# Side-chain chemistry at the interface of a 64-residue minibinder and a molluscan tyrosine phosphatase

The target, a protein-tyrosine-phosphatase from Mollusca, posed a mixed chemical problem. The chosen site put positively charged lysine and arginine side chains beside a glycine, several small polar residues, and a patch of tryptophan, phenylalanine and proline. A binder had to answer the charges, cover the greasy surface and still satisfy the polar groups between them. The complexes described here are computed models, and every effect on binding is an estimate that has not been tested by experiment.

Target sequence: MKEESATPNSVEMTSEIGSGFDSSDEDTGDVDLSPLEISWLDLTSYGLETPLGVTSLPGCRFKDVWRSLQNDLKCLVSEEVQDVFCLCSKGELSKYRVQWLLQELSGAGLTVHHYPFPDGQPPATSQLMKILKELKTILNNQRKPIIHCYGGLGRSCVVAACFLMTLDSEMTPEKAIEKMKELRGPRAVQTVKQFNYINEFRQTMADYQLEDTERKERSLSR

Starting binder sequence: MTLEEFDEFLKEFAEEIKDYSFEQKMEQVKDLFEGFGEELKNNPEMMERLEKLREEIIEEHLNQ

Modelled complex:
């Protein structure tokens, strides 16, 4: 029962009374200018000099979350982020009032990799393989990437866990999940489907590689 | 934003969600209505385009 209370309502003399929960004037004077909380996965034990970042949706504005996209872009630039993997669909970006995020990221000089898949779900395996290949190339070129979804949990952590498992053939799914909890907290992996995907990842990858080899052999006929 | 830009946005959106379930597609469209809300109120042609996309998704589902 230790609930924090919102305290900004007393100093906003010109605002309509925003203490009414869920009102349209949810006291918009409270823009969150705190830095994005980027969690950095250290990859130096795998010979990669730059880390992989995991964070929440830049500039998000939804209900009680009211960030500044321009401030968050400055944060990304100041952290020397060069590549952004966005896992949010365009529908989500619209819902969270950052429908132009991909364009704004590009306008700030960042390279955008848009790989959306539904919240609470694992990625399609073919999509994941593209993500993992691009991440490896980016990190091998000493560029600094981040991955984000809505909360920097669930989807982002599934991708990051799978990436660790490709870097470390000895890493068990249990250890990968533990590392994500250390990185993003106890809610890092959010759904049964996401847990199952991480647990089955090595078998899924093996099956995918076999099918891909058979497809390529068929295409050698021109 | 111009209507041409919105048409291209919707084309990219439709391609993005083409393999989503019906329920997921409908939630995505609802999110567009919410996100573009004020702009849609002020632009009947944009509203018409988004409503048409919603109708196409429903019709496609019913014709399975």
């Amino acid at each position: 029962m230790k609930e924090e209370s919102a305290t900004p309502n007393s100093v906003e003399m010109t605002s309509e009374i925003g203490s009414g929960f869920d009102s349209s004037d949810e006291d918009t004077g409270d823009v969150d200018l705190s830095p994005l909380e980027i969690s950095w996965l250290d990859l130096t034990s795998y010979g990669l000099e730059t880390p992989l970042g995991v964070t929440s949706l830049p500039g998000c504005r939804f209900k009680d979350v009211w960030r500044s996209l321009q401030n968050d872009l400055k944060c990304l630039v100041s952290e020397e982020v060069q590549d952004v993997f966005c896992l949010c669909s365009k529908g989500e970006l619209s819902k969270y009032r950052v429908q132009w995020l991909l364009q704004e990221l590009s306008g700030a000089g960042l390279t955008v990799h848009h790989y959306p898949f539904p919240d609470g779900q694992p990625p399609a395996t073919s999509q994941l393989m593209k993500i993992l290949k691009e991440l490896k190339t980016i990190l091998n070129n000493q560029r600094k990437p981040i991955i984000h979804c809505y909360g920097g949990l669930g989807r982002s952590c599934v991708v990051a866990a799978c990436f660790l498992m490709t870097l470390d053939s000895e890493m068990t799914p249990e250890k990968a999940i533990e590392k994500m909890k250390e990185l993003r907290g106890p809610r890092a992996v959010q759904t049964v489907k996401q847990f199952n995907y991480i647990n089955e990842f090595r078998q899924t990858m093996a099956d995918y590689q076999l099918e891909d080899t058979e497809r390529k052999e068929r295409s050698l006929s021109r | 934003m111009t209507l041409e830009e919105f048409d291209e946005f919707l084309k990219e959106f439709a391609e993005e969600i083409k393999d989503y379930s019906f329920e997921q597609k409908m939630e995505q469209v609802k999110d567009l209505f919410e996100g573009f809300g004020e702009e849609l109120k002020n632009n009947p042609e944009m509203m018409e385009r988004l409503e048409k996309l919603r109708e196409e998704i429903i019709e496609e589902h019913l014709n399975q």

## The starting interface

The starting binder was modelled with helices 1 and 2 against the target. From helix 1, Phe9 lay against target Lys90 and Trp100, Glu12 formed a salt bridge with Lys90, Phe13 also covered Lys90, and Glu16 touched Ser89, Lys90 and Pro116 while hydrogen bonding to the backbone of Lys90. In the loop that follows, Tyr20 met Pro118. From helix 2, Gln24 met Pro118, Gln28 hydrogen bonded to Ser89 and to the backbone of Gly91, Asp31 lay against Gly91 and Lys95, and Phe36 covered Gln99 and Trp100. The backbone of Gly35 hydrogen bonded to Gln99. Met1, at the chain start, rested on Trp100.

## Helix 3 and the helix 2 contacts with Gly91, Lys95 and Trp100

The first mutant carried p.Glu56Lys, in helix 3, and its predicted affinity was about the same as that of the starting design. Glu56 had no lasting contact with the target, and neither did Lys56. Reversing the charge here probably mattered little because the position lay away from the interface. The starting design remained the running best.

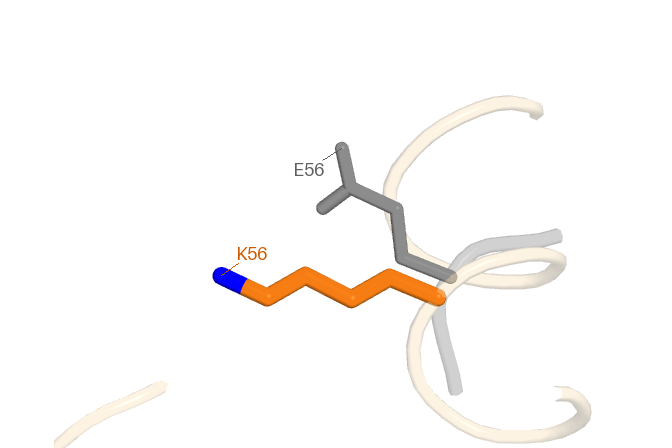
Close-up of p.Glu56Lys, with the old side chain in gray and the new one in orange; no target residue is close enough to be drawn. Dashes in these pictures mark polar contacts in a single prediction; a bond that most other predictions lack is treated as absent in the text.

The substitution p.Phe36Gln, near the end of helix 2, was predicted to weaken binding greatly. Phe36 had covered target Gln99 and Trp100, whereas the model of the Gln36 mutant gave no reliable placement of the binder. A likely reason is that glutamine is polar and lacks the aromatic ring that suited Trp100. The running best was unchanged.

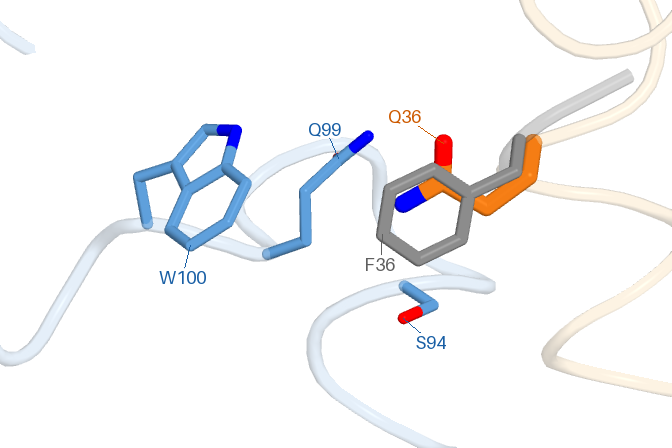
Close-up of p.Phe36Gln, the mutant laid onto the earlier design's pose, with target residues Ser94, Gln99 and Trp100.

With p.Asp31Ser, in the middle of helix 2, predicted binding stayed level with the running best. Asp31 had touched target Gly91 and Lys95. Ser31 kept the Gly91 contact and lost the one to Lys95, while its backbone gained a hydrogen bond to Ser94. The lost and gained contacts may have offset each other. The substitution was not carried forward.

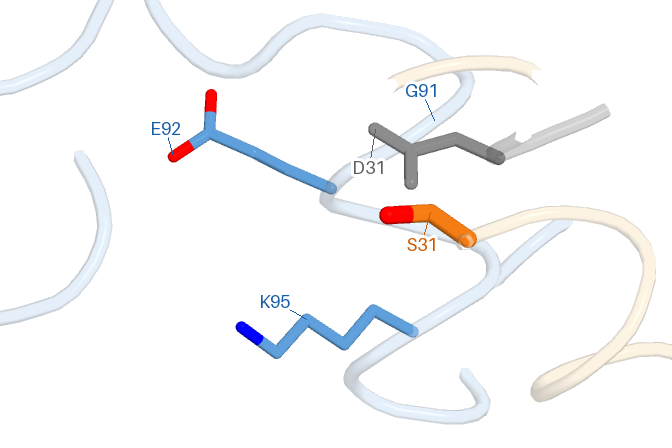
Close-up of p.Asp31Ser, with target residues Gly91, Glu92 and Lys95.

## Charge and polarity around Lys90, Lys95 and Pro118

The triple mutant p.Glu12Trp + p.Tyr20Asn + p.Glu34Leu was predicted to bind worse than the running best. Before the change, Glu12 in helix 1 held a salt bridge with target Lys90, Tyr20 in the loop covered Pro118, and Glu34 in helix 2 came only marginally near Lys95 and Arg97. No dependable pose was found for the mutant. Removing two acids from a basic surface may have contributed, but the three substitutions cannot be separated. The starting design was kept.

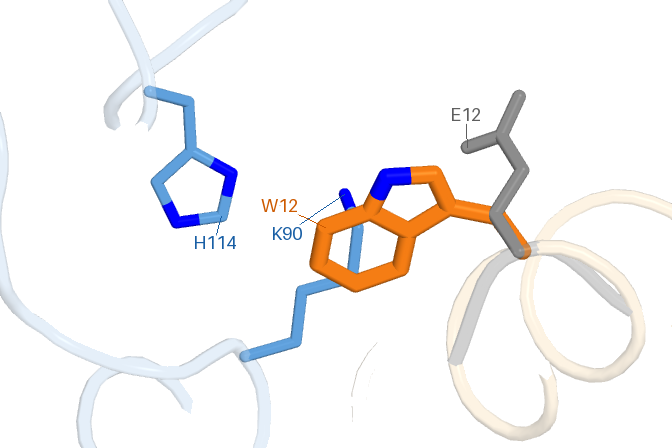
Close-up of p.Glu12Trp from the triple mutant, laid onto the earlier design's pose, with target residues Lys90 and His114.

Two helix 2 substitutions, p.Gln24Asn + p.Asp31Arg, gave a mutant whose predicted affinity was far lower. Gln24 had rested on target Pro118, and Asp31 on Gly91 and Lys95; the modelled complex of the double mutant was too uncertain to assign new contacts. Arginine at position 31 would have placed a positive charge near Lys95, a plausible source of repulsion, although the share due to Asn24 is unknown. The running best did not change.

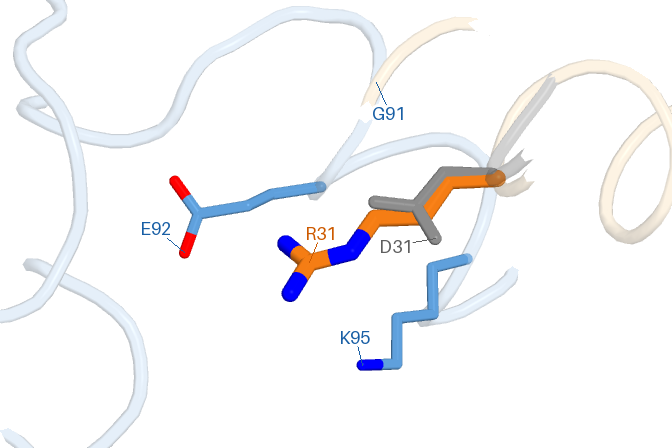
Close-up of p.Asp31Arg from the double mutant, laid onto the earlier design's pose, with target residues Gly91, Glu92 and Lys95.

## The polar contacts with Ser89, Lys90 and Pro116

The substitution p.Gln28Asn, in helix 2, was predicted to strengthen binding, and the mutant became the running best. Gln28 had hydrogen bonded to target Ser89 and to the backbone of Gly91; Asn28 kept only the bond to Ser89. Elsewhere, binder Tyr20 gained a contact with Phe117. Asparagine carries the same amide on a shorter side chain, which may have suited the space here, though the loss of a hydrogen bond does not itself explain the gain.

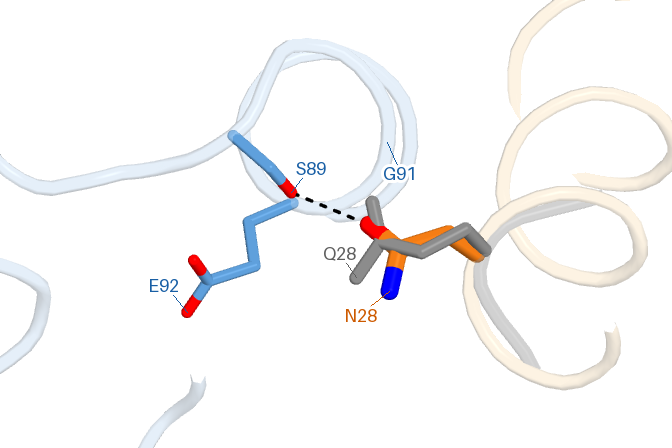
Close-up of p.Gln28Asn, with target residues Ser89, Gly91 and Glu92.

At position 16 in helix 1, p.Glu16Asp was predicted to bind better than the running best and replaced it. Glu16 had touched target Lys90 and Pro116 and hydrogen bonded to His114 and to the backbone of Lys90. Asp16 retained only the Pro116 contact, while binder Phe9 gained one with Gln99 and Glu12 one with Lys90. The shorter acid kept the negative charge and may have let neighboring residues settle closer, but the contacts do not account clearly for the improvement.

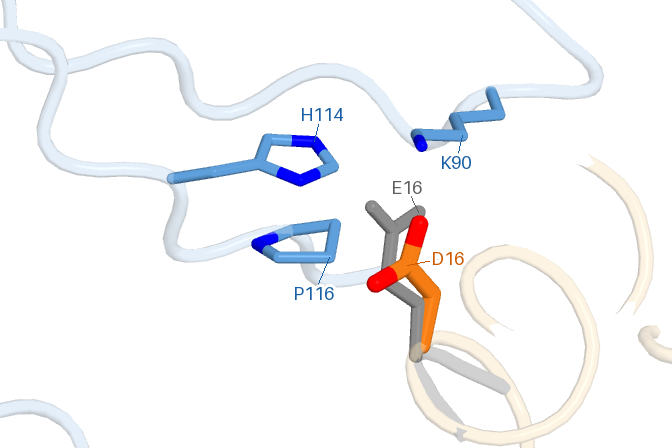
Close-up of p.Glu16Asp, the old binder laid onto the new pose, with target residues Lys90, His114 and Pro116.

The double mutant p.Glu12Asp + p.Phe36Asn was predicted to bind far worse. Glu12 had touched target Lys90 and formed a salt bridge with it, and Phe36 had covered Gln99 and Trp100. Neither new residue could be placed with confidence. Asparagine, small and polar, would be a poor partner for Trp100, which fits the earlier result with glutamine, but the effect of Asp12 was not isolated. The Asp16 design remained the running best.

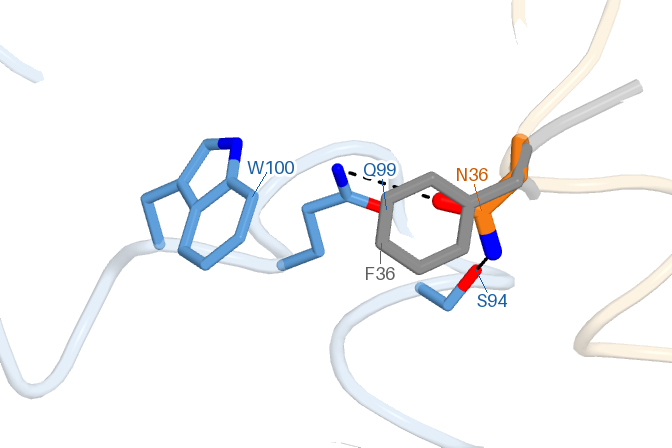
Close-up of p.Phe36Asn from the double mutant, with target residues Ser94, Gln99 and Trp100.

## Helix 2 from Pro118 to Trp100, and helix 1 at Pro116 and Lys90

Three helix 2 substitutions came together in p.Gln24Arg + p.Asn28Ser + p.Phe36Tyr, and binding was predicted to be much weaker. The running best had Gln24 against target Pro118, Asn28 hydrogen bonded to Ser89, and Phe36 over Gln99 and Trp100. The model found no trustworthy arrangement for the mutant. Arg24 would have added positive charge to an already basic site, one possible contributor among three. None of the changes was retained.

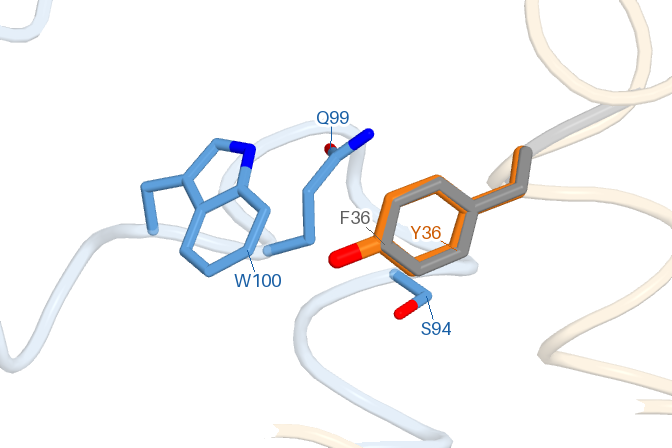
Close-up of p.Phe36Tyr from the triple mutant, laid onto the earlier design's pose, with target residues Ser94, Gln99 and Trp100.

The mutant p.Asp16His, in helix 1, had a lower predicted affinity than the running best. Asp16 had rested against target Pro116; His16 kept no stable contact, and the whole binder was modelled in a different pose. Loss of the acid's negative charge near Lys90 and His114 is a plausible cause. Asp16 was kept.

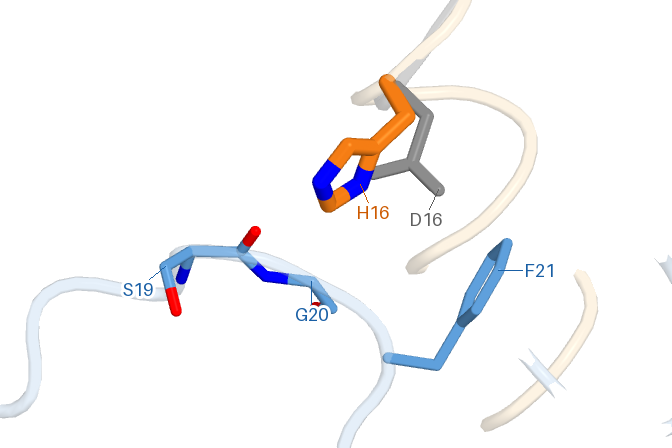
Close-up of p.Asp16His, the old binder laid onto the new pose, with target residues Ser19, Gly20 and Phe21.

Also in helix 1, p.Phe13Leu was predicted to improve binding, and it was carried forward in the new running best. Phe13 had covered target Lys90, and Leu13 did the same, so the listed contacts did not distinguish the two. Leucine is nonpolar but less bulky, and that may have fitted better beside the carbon chain of Lys90.

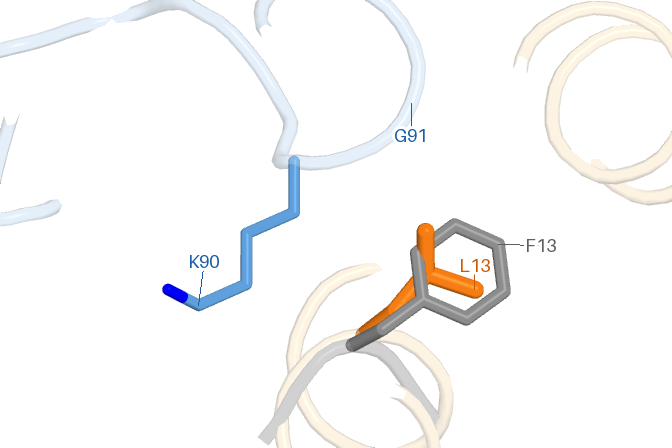
Close-up of p.Phe13Leu, with target residues Lys90 and Gly91.

## The chain start at Trp100 and its neighbors in helices 1 and 2

The double mutant p.Met1Pro + p.His61Tyr was predicted to bind better and became the running best. Both Met1 and Pro1 rested on target Trp100. Position 61, in helix 3, had no lasting target contact before or after. Asn28 gained a hydrogen bond to the backbone of Gly91, and the backbone of Gly35 gained one to Gln99. Proline's rigid, nonpolar ring may have suited Trp100, but the credit cannot be divided between the two substitutions.

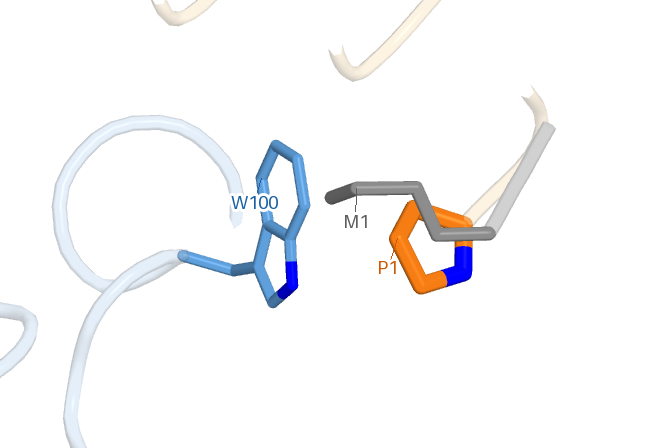
Close-up of p.Met1Pro from the double mutant, with target residue Trp100.

Position 1 was then changed alone, and p.Pro1Leu was predicted to bind worse than the running best. Leu1 still rested on target Trp100, but the hydrogen bond from the backbone of Gly35 to Gln99 disappeared. Since both residues are nonpolar, proline's greater rigidity may have been what mattered. Pro1 stayed.

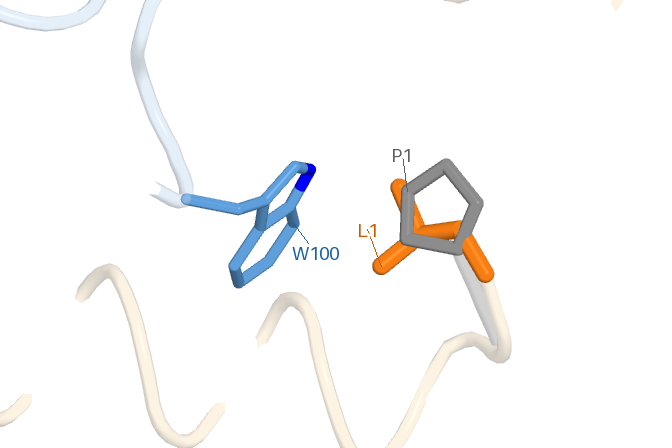
Close-up of p.Pro1Leu, with target residue Trp100.

In helix 2, p.Asn28Ser was predicted to weaken binding. Asn28 had hydrogen bonded to target Ser89 and to the backbone of Gly91; Ser28 came only marginally near Gly91. A hydrogen bond from Tyr20 to the backbone of Phe117 was lost as well. Serine has no amide and is shorter, so it probably could not replace asparagine's polar contacts. The running best kept Asn28.

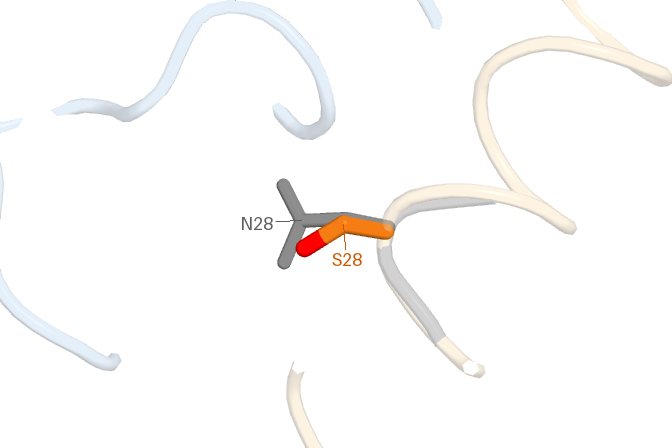
Close-up of p.Asn28Ser, the old binder laid onto the new pose; no target residue is close enough to be drawn.

The helix 1 substitution p.Leu13Tyr sharply lowered predicted affinity. Like Leu13, Tyr13 lay against target Lys90. The backbone of Leu32 gained a hydrogen bond to Ser94, while Phe9 lost its contact with Gln99. Tyrosine's larger ring and polar hydroxyl may have disturbed the packing around it, but these modest contact changes do not explain so large a drop. Leu13 was retained.

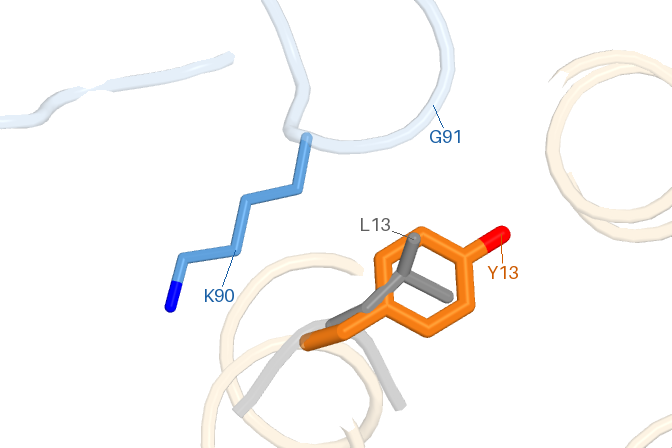
Close-up of p.Leu13Tyr, with target residues Lys90 and Gly91.

## The surface from Gly91 to Lys95, and its flanks

The triple mutant p.Glu5Gln + p.Asp31Trp + p.Leu32Val was predicted to bind better and became the running best. Asp31 had touched target Gly91 and Lys95; Trp31 covered Gly91, Glu92 and Lys95, and its backbone hydrogen bonded to Ser94. Position 5, in helix 1, stayed at the fringe of Trp100, and Val32 came only slightly near Ser94, where Leu32 had also approached Lys90 and Gly91. Asp16 gained contact with Ser89 and a hydrogen bond to the backbone of Lys90, while Asn28 lost its bond to the backbone of Gly91. Tryptophan's broad nonpolar surface may have helped, but no single substitution was isolated.

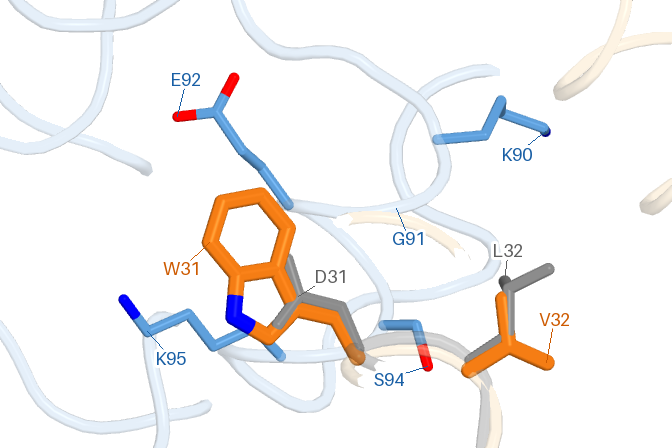
Close-up of p.Asp31Trp and p.Leu32Val from the triple mutant, with target residues Lys90, Gly91, Glu92, Ser94 and Lys95.

Next came p.Leu13Phe + p.Gln24Trp + p.Phe36Tyr, a mutant predicted to bind worse than the running best. Phe13 covered target Lys90 and also Gly91, and Trp24 kept the Pro118 contact made by Gln24. Phe36 had touched Ser94, Gln99 and Trp100, but Tyr36 kept only Gln99, and Phe9 lost Trp100. The reduced cover of nonpolar Trp100 is a likely factor, though not one that can be pinned on a single substitution. All three were dropped.

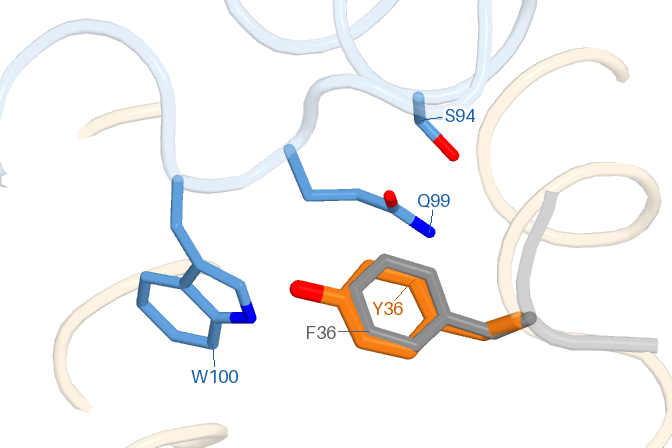
Close-up of p.Phe36Tyr from the triple mutant, with target residues Ser94, Gln99 and Trp100.

The mutant p.Asp16Arg, in helix 1, was predicted to bind far worse. Asp16 had touched target Ser89 and Pro116 and hydrogen bonded to the backbone of Lys90; with Arg16 the model no longer settled on a credible pose. Swapping a negative for a positive charge near Lys90 and His114 probably introduced repulsion. The running best kept Asp16.

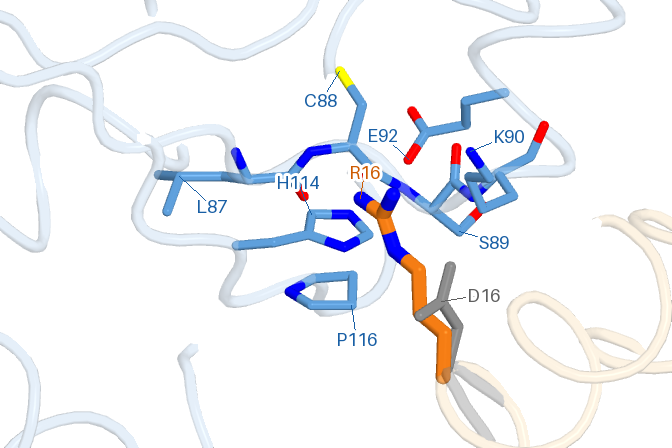
Close-up of p.Asp16Arg, laid onto the earlier design's pose, with target residues Leu87, Cys88, Ser89, Lys90, Glu92, His114 and Pro116.

## The best design

The best design overall was the p.Glu5Gln + p.Asp31Trp + p.Leu32Val mutant, which also carried Pro1, Leu13, Asp16, Asn28 and Tyr61 from earlier steps. Its predicted affinity was far higher than that of the starting design, and its modelled interface was confident.

Final binder sequence: PTLEQFDEFLKELAEDIKDYSFEQKMENVKWVFEGFGEELKNNPEMMERLEKLREEIIEEYLNQ

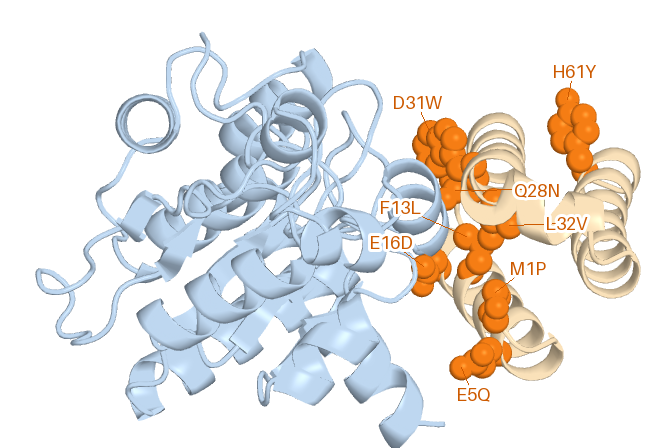
The whole final complex, with the target in pale blue, the binder in pale orange, and the side chains that differ from the start as orange spheres.

## What this target wants from a binder

The predictions favor an aromatic, nonpolar residue at binder position 36, over target Gln99 and Trp100. Glutamine alone was costly there, and neither asparagine nor tyrosine appeared in a successful combination. Position 1, also on Trp100, favored proline over leucine; its advantage over methionine was seen only together with a change at position 61.

Around target Lys90, the predictions favor acids and compact nonpolar groups. Position 16 did best with aspartate, ahead of glutamate, while histidine and especially arginine were unfavorable. Position 13 favored leucine over phenylalanine and strongly over tyrosine. Glu12, with its salt bridge to Lys90, is worth keeping, although it was replaced only alongside other residues.

Position 28 favored asparagine, whose short amide side chain reached target Ser89; glutamine was weaker, and serine lost that bond. At position 31, aspartate and serine were about equal, and tryptophan appeared in a better design, with its own share unproven. Arginine there, facing Lys95, is best avoided, with the caution that it was tried only beside another change. Near Pro118 and Phe117, Tyr20 and Gln24 are sensible to keep, since no combination that replaced either was predicted to improve binding.

In general, the predictions favor nonpolar cover over Trp100, negative charge near Lys90, and a short amide at Ser89. They advise against adding positive charge to this basic surface or placing small polar residues against the tryptophan.